The target is recombination protein RecR from a Bacteroidales bacterium.

Target sequence: MRFDNKSGKFLEDAIMQFSSLPGIGKKTALRFALHLLRRPETEVENFANSILSLKKDTKFCTVCNNISDNELCSLCSDKTRDFSKICIVEGIHDIMALESTSQYNGLYHVLGGVISPMEGISPSDLNLANLFTRLDQGNIQEVIFALPATMEGDTTNYFINRKIENKNIEITVLARGVAIGDELQYTDEITLGQSIINRKPFTK

Starting nanobody, numbered sequentially along the chain: QVQLQESGGGLVQAGGSLRLSCAVSGITVSTAIMYWYRQAPGKQRELVAIILGDGYTNYADSAKGRFTISRDNTKNTVYLQMDNLKPEDTAVYYCNALSGSSNYWGQGTQVTVSS

Nothing here comes from an experiment; every structure and every effect on binding is a model's prediction.

The first candidate is L52M+L98K. Binder Leu52, in CDR2, rests on target Tyr158, while Leu98, in CDR3, lies against target Ile115 and Pro123. Predicted binding deteriorates sharply after these changes, and the starting design remains the parent sequence. No reliable complex emerges. Placing a charged lysine against nonpolar side chains is a plausible cause, though the changes are not separated.

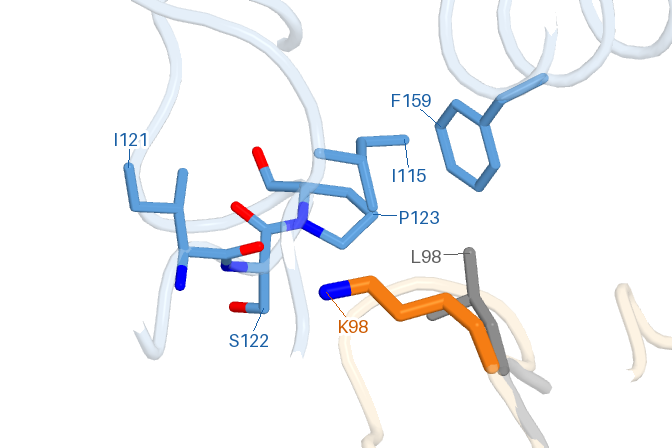
L98K near target Ile115 and Pro123, with the old side chain gray, the new one orange and target residues blue. Only one of the repeated predictions is pictured each time, with dashes for its possible hydrogen bonds; a bond that most other predictions lack is treated as absent in the text.

Next comes L98I+S101T, both in CDR3. Leu98 contacts target Ile115 and Pro123, and Ser101 only grazes target Ser122, Pro123 and Ser124. The pair gives a better predicted binder and becomes the parent sequence. Ile98 sits against target Pro117 and Pro123, while Thr101 meets target Ser124 and makes a backbone hydrogen bond to Ser122. Binder Ile50 gains contact with target Thr155, and binder Asn103 bonds to the Pro117 backbone, although binder Asn58 loses its hydrogen bond to target Asp154. A closer CDR3 fit may explain the gain.

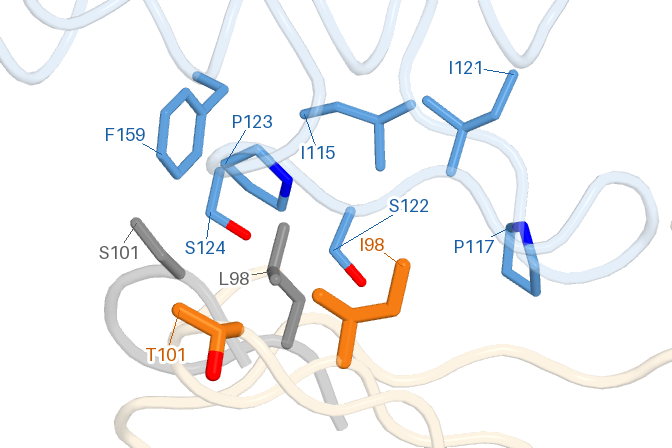
L98I+S101T beside target Pro117, Ser122, Pro123 and Ser124.

In I50L+N96F, the outgoing Ile50 of CDR2 touches target Met151 and Thr155, and Asn96 of CDR3 touches target Pro117. As a result of these changes, predicted affinity decreases greatly. The model cannot place the binder with confidence. Phenylalanine may be too bulky here, or leucine's different branching may suit the target helix poorly.

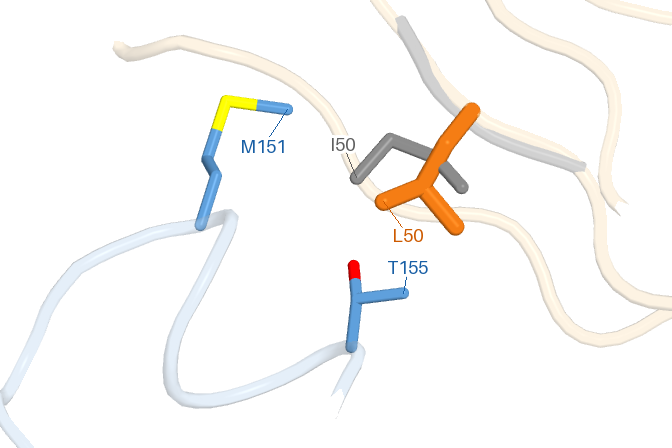
I50L beside target Met151 and Thr155.

D54E lengthens an acidic CDR2 side chain that lies against target Arg162 in the parent sequence. Its modelled effect is improved target engagement, and it is carried forward. Glu54 itself merely brushes target Tyr158, but binder Leu52 now reaches target Phe159, and binder Tyr56 settles on target Thr155 and hydrogen-bonds to its backbone. The benefit therefore seems indirect, arising from how the neighboring residues sit on the helix.

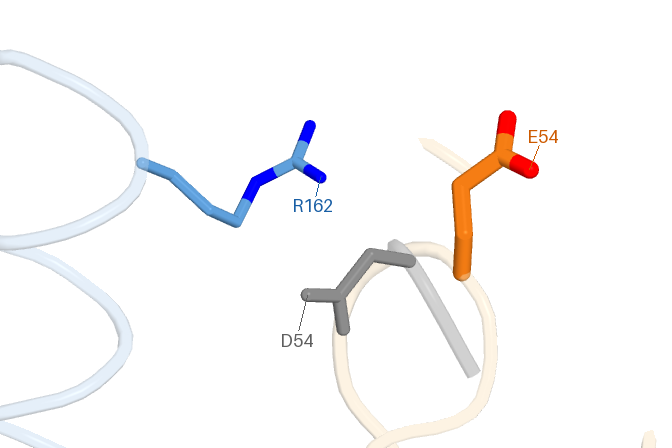
D54E with target Arg162.

Y35R+N58M replaces Tyr35 in CDR1, which rests on target Pro117, and Asn58 in CDR2, which meets target Met151. Relative to the parent sequence, predicted binding deteriorates severely. There is no dependable structure to inspect. Aromatic rings stack well against proline, so trading tyrosine for a flexible, charged arginine could be costly, though Met58 may contribute.

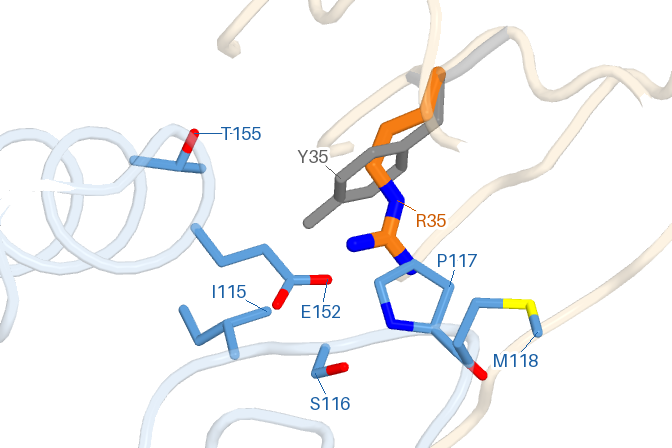
Y35R near target Pro117, Met118 and Glu152.

I50Y+G53V+G55Y enlarges three CDR2 residues. Ile50 contacts target Met151 and Thr155, Gly53 skims target Arg162, and Gly55 has no consistent partner. Computed binding falls steeply after these changes. With no trustworthy complex, we can only infer that tyrosine crowds the helix, or that the loop needs backbone angles that glycine adopts most easily.

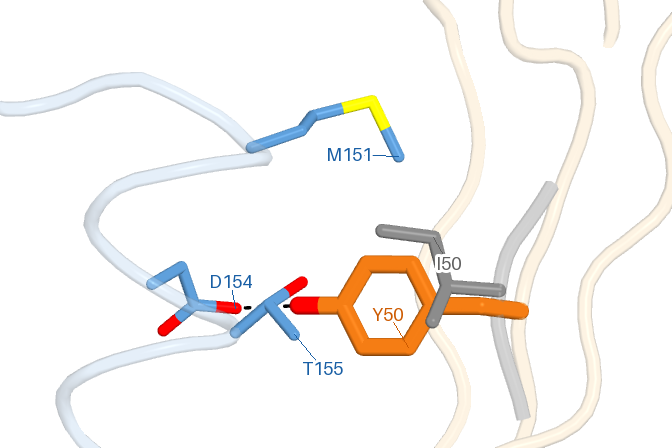
I50Y beside target Met151, Asp154 and Thr155.

L52T+T101D+N103D spans CDR2 and CDR3. Leu52 covers target Tyr158 and Phe159, Thr101 engages target Ser122 and Ser124, and Asn103 touches target Pro117 and bonds to its backbone. The prediction is a far worse binder, with no settled binding geometry. Shrinking a hydrophobic contact and stripping water from new carboxylates could both carry a penalty.

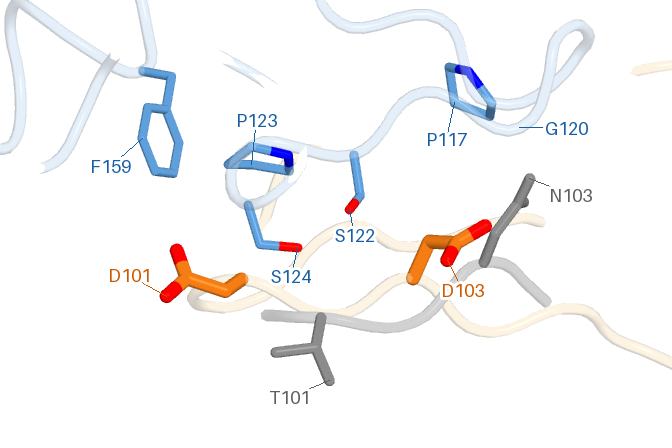
T101D+N103D near target Pro117, Ser122 and Ser124.

Y56W alters the CDR2 tyrosine that lies on target Thr155 and Tyr158 and bonds to the Thr155 backbone. With this change, predicted affinity holds, and the parent sequence keeps Tyr56. Tryptophan extends to target Asp154 but lacks the hydrogen bond. Binder Leu52 also loses target Phe159, and binder Thr101 loses its bond to target Ser122, so gains and losses may cancel.

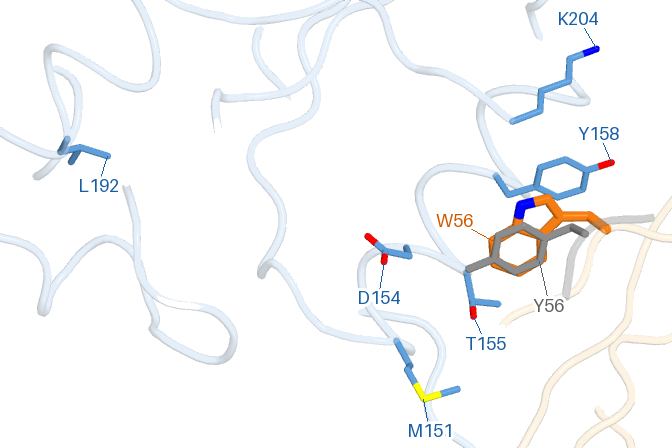
Y56W beside target Asp154, Thr155 and Tyr158.

Y35L+I50V+L52M changes CDR1 and CDR2, where Tyr35 meets target Pro117, Ile50 meets target Met151 and Thr155, and Leu52 meets target Tyr158 and Phe159. Modelled target engagement is reduced relative to the parent sequence. Leu35 still reaches the proline, but Val50 hardly reaches its partners, and Met52 shifts to target Thr155 and Tyr158. Binder Tyr56 loses its hold on target Thr155, as does binder Ile33 on target Ile115. Looser packing is the likely explanation.

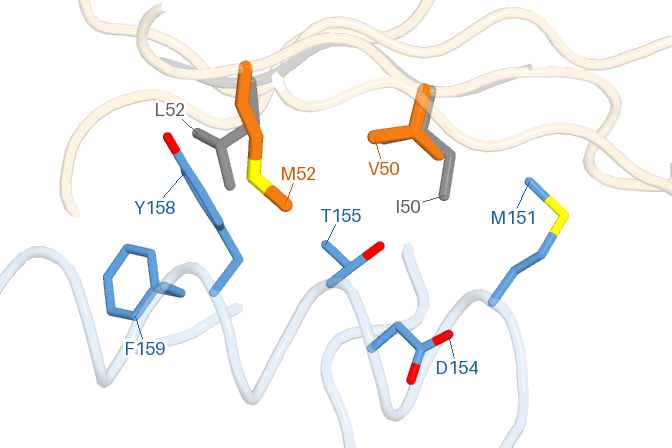
I50V+L52M near target Met151, Thr155, Tyr158 and Phe159.

Y59F+N96K replaces Tyr59 of CDR2, which only grazes target Met151, and Asn96 of CDR3, which sits against target Pro117. Compared with the parent sequence, predicted binding deteriorates greatly, and no convincing complex forms. Lysine is the stronger suspect, since it would bring length and charge to a close contact with proline.

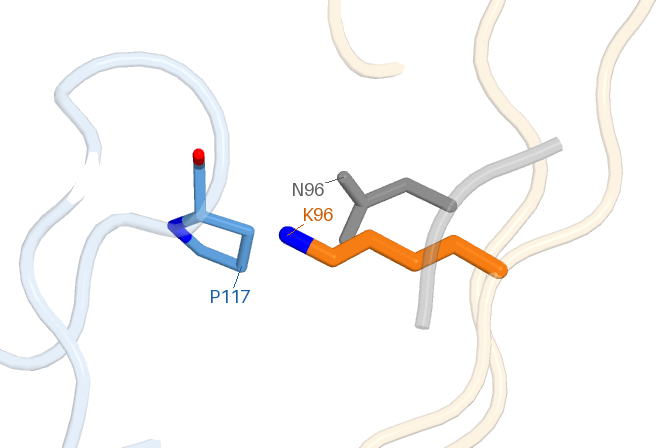
N96K beside target Pro117.

In L52F+I98M+S99D, Leu52 of CDR2 starts on target Tyr158 and Phe159. In CDR3, Ile98 currently touches target Pro117 and Ser122, while Ser99 has no lasting contact. Predicted binding improves after these changes, and this candidate becomes the parent sequence. Phe52 adds target Arg162 to its contacts, Met98 stretches across target Ile115, Pro117, Ser122 and Pro123, and Asp99 stays peripheral. Binder Glu54, Tyr56 and Gly100 gain hydrogen bonds to target Tyr158, Thr155 and Ser124, respectively. Binder Thr101 loses contact with Ser124, and binder Asn103 loses its bond to Pro117. Fuller packing on both target patches probably helps, but no single change can take the credit.

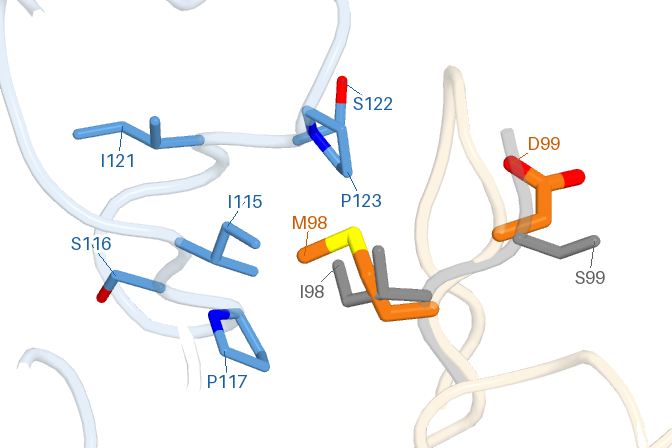
I98M+S99D near target Ile115, Pro117, Ser122 and Pro123.

S102H swaps a CDR3 serine that scarcely reaches target Ser122. The model predicts essentially no change in binding, so Ser102 stays. Histidine makes the same faint contact, suggesting that this position lies at the margin of the interface.

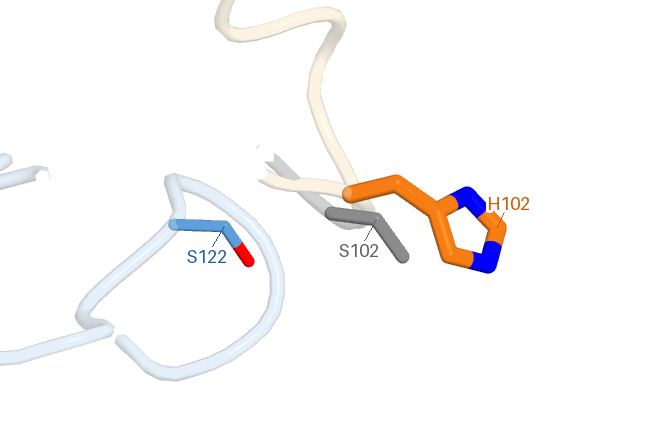
S102H with target Ser122.

Y59W enlarges the CDR2 ring that brushes target Met151. With this change, expected affinity holds, and the parent sequence is retained. Tryptophan also makes only glancing contact, so its extra surface apparently goes unused.

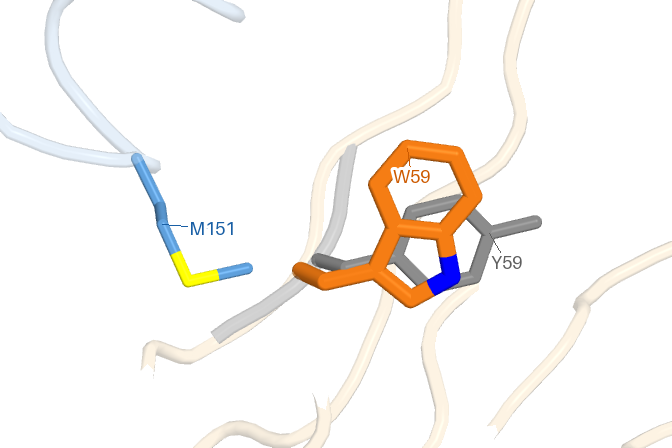
Y59W with target Met151.

Y59F+D99L+G100L alters that same CDR2 tyrosine and two CDR3 residues. Asp99 skims target Ser122 and Pro123, and Gly100 bonds through its backbone to target Ser124. Computed target engagement is comparable to that of the parent sequence, which stands. Phe59 and Leu99 remain marginal. Leu100 keeps the Ser124 bonding, adds a backbone bond to target Ser122 and touches Pro123. Backbone interactions can survive a side-chain swap, which may explain the tolerance.

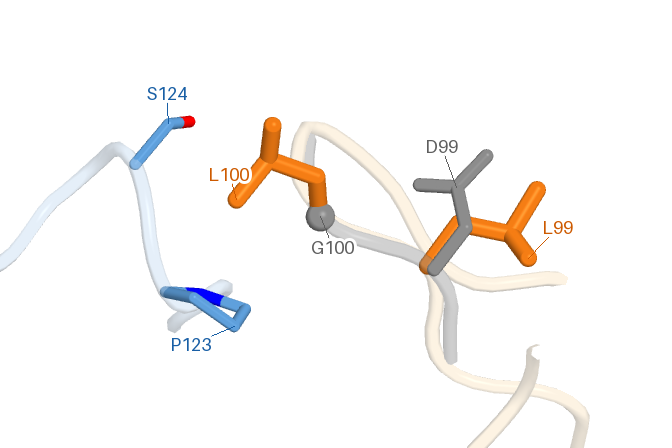
D99L+G100L beside target Pro123 and Ser124.

F52Y+G100D modifies the CDR2 ring lying on target Tyr158, Phe159 and Arg162, and the CDR3 glycine bonded to target Ser124. Relative to the parent sequence, predicted binding persists about unchanged, and neither change is kept. Tyr52 preserves the packing and hydrogen-bonds to Arg162, Asp100 bonds through its backbone to target Ser122 and Ser124, and binder Asn103 regains its bond to target Pro117. The added hydrogen bonds may only replace ones made with water.

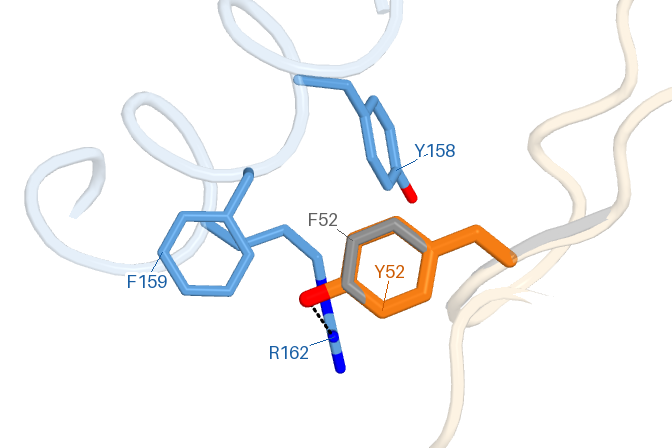
F52Y beside target Tyr158, Phe159 and Arg162.

I33Y+N58L+N96T makes a change in each CDR. Ile33 contacts target Ile115 and Thr155, Asn58 contacts target Met151, and Asn96 contacts target Pro117. Modelled binding deteriorates after these changes. Leu58 and Thr96 keep the same partners, but Tyr33 leaves Ile115 and lies on target Thr155, Tyr158 and Phe159. Binder Phe52 loses target Phe159 and Arg162, and binder Glu54 loses its bond to Tyr158, although binder Thr101 gains one to target Ser124. The new tyrosine may compete with Phe52 for the same surface.

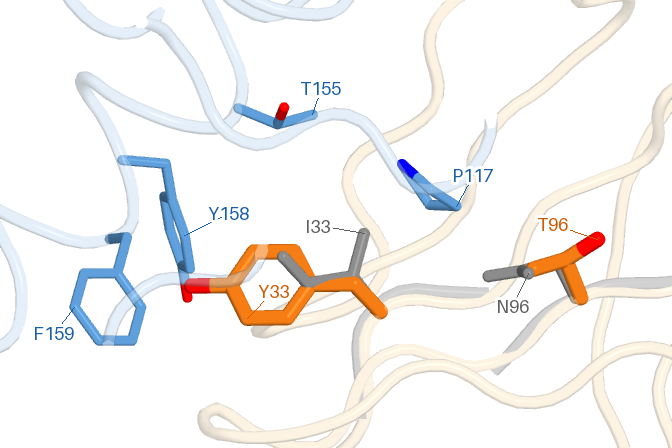
I33Y+N96T near target Pro117, Thr155, Tyr158 and Phe159.

F52M puts a flexible chain in place of the CDR2 ring on target Tyr158, Phe159 and Arg162. The prediction is no appreciable change in binding, and Phe52 stays. Met52 covers target Thr155, Tyr158 and Phe159, while binder Glu54 and Tyr56 lose hydrogen bonds to Tyr158 and Thr155, respectively. A sizeable nonpolar side chain seems sufficient in this setting, which suggests that the earlier candidates containing Met52 suffer mainly from their other changes.

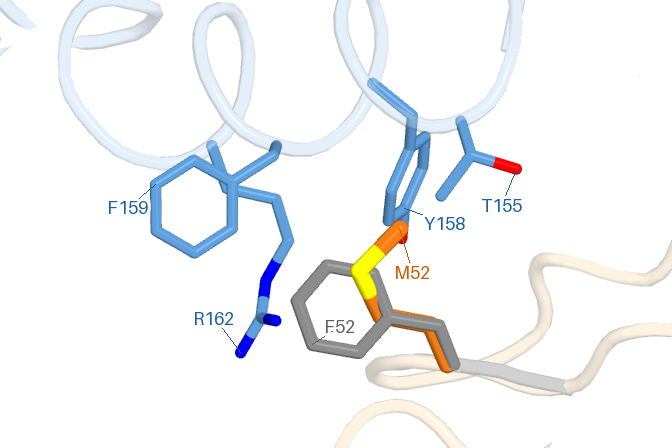
F52M beside target Thr155, Tyr158, Phe159 and Arg162.

The best design overall is the one produced by L52F+I98M+S99D, which differs from the start by L52F+D54E+L98M+S99D+S101T. It is predicted to bind far better than the starting nanobody, and its interface is modelled with confidence.

Final sequence: QVQLQESGGGLVQAGGSLRLSCAVSGITVSTAIMYWYRQAPGKQRELVAIIFGEGYTNYADSAKGRFTISRDNTKNTVYLQMDNLKPEDTAVYYCNAMDGTSNYWGQGTQVTVSS

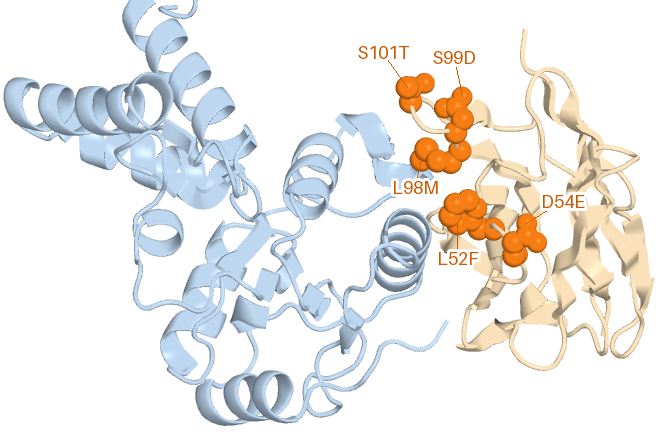
The final complex, with the target pale blue, the binder pale orange and side chains that differ from the start as orange spheres.

The predictions favor a binder that covers two largely nonpolar patches on RecR. On the target helix from Met151 to Arg162, they favor isoleucine at binder positions 33 and 50, a sizeable hydrophobic or aromatic residue at 52 (phenylalanine, methionine or tyrosine), and an aromatic ring at 56. Glutamate is preferred over aspartate at 54, the only gain traced to a single change. Binder Leu47 and Asn58 help enclose target Met151.

On the target stretch from Ile115 to Ser124, the predictions favor surrounding Pro117 with binder Tyr35, Asn96 and Asn103 and the framework rings Tyr37 and Trp105, with binder Arg45 against target Met118. A nonpolar residue such as methionine suits binder position 98, while the backbone at 100 and 101 bonds to the target's serines. Binder positions 59, 99, 100 and 102 accept the alternative side chains tried without further predicted benefit.

The predictions argue against new charges at binder positions 35, 96, 98, 101 and 103, large rings at 33, 50 and 96, smaller residues at 50 and 52, and replacing Gly53 and Gly55. Each of these warnings is an inference from changes made in combination. Extra hydrogen bonds alone do not assure a predicted gain, so the priority is close packing on both patches without crowding.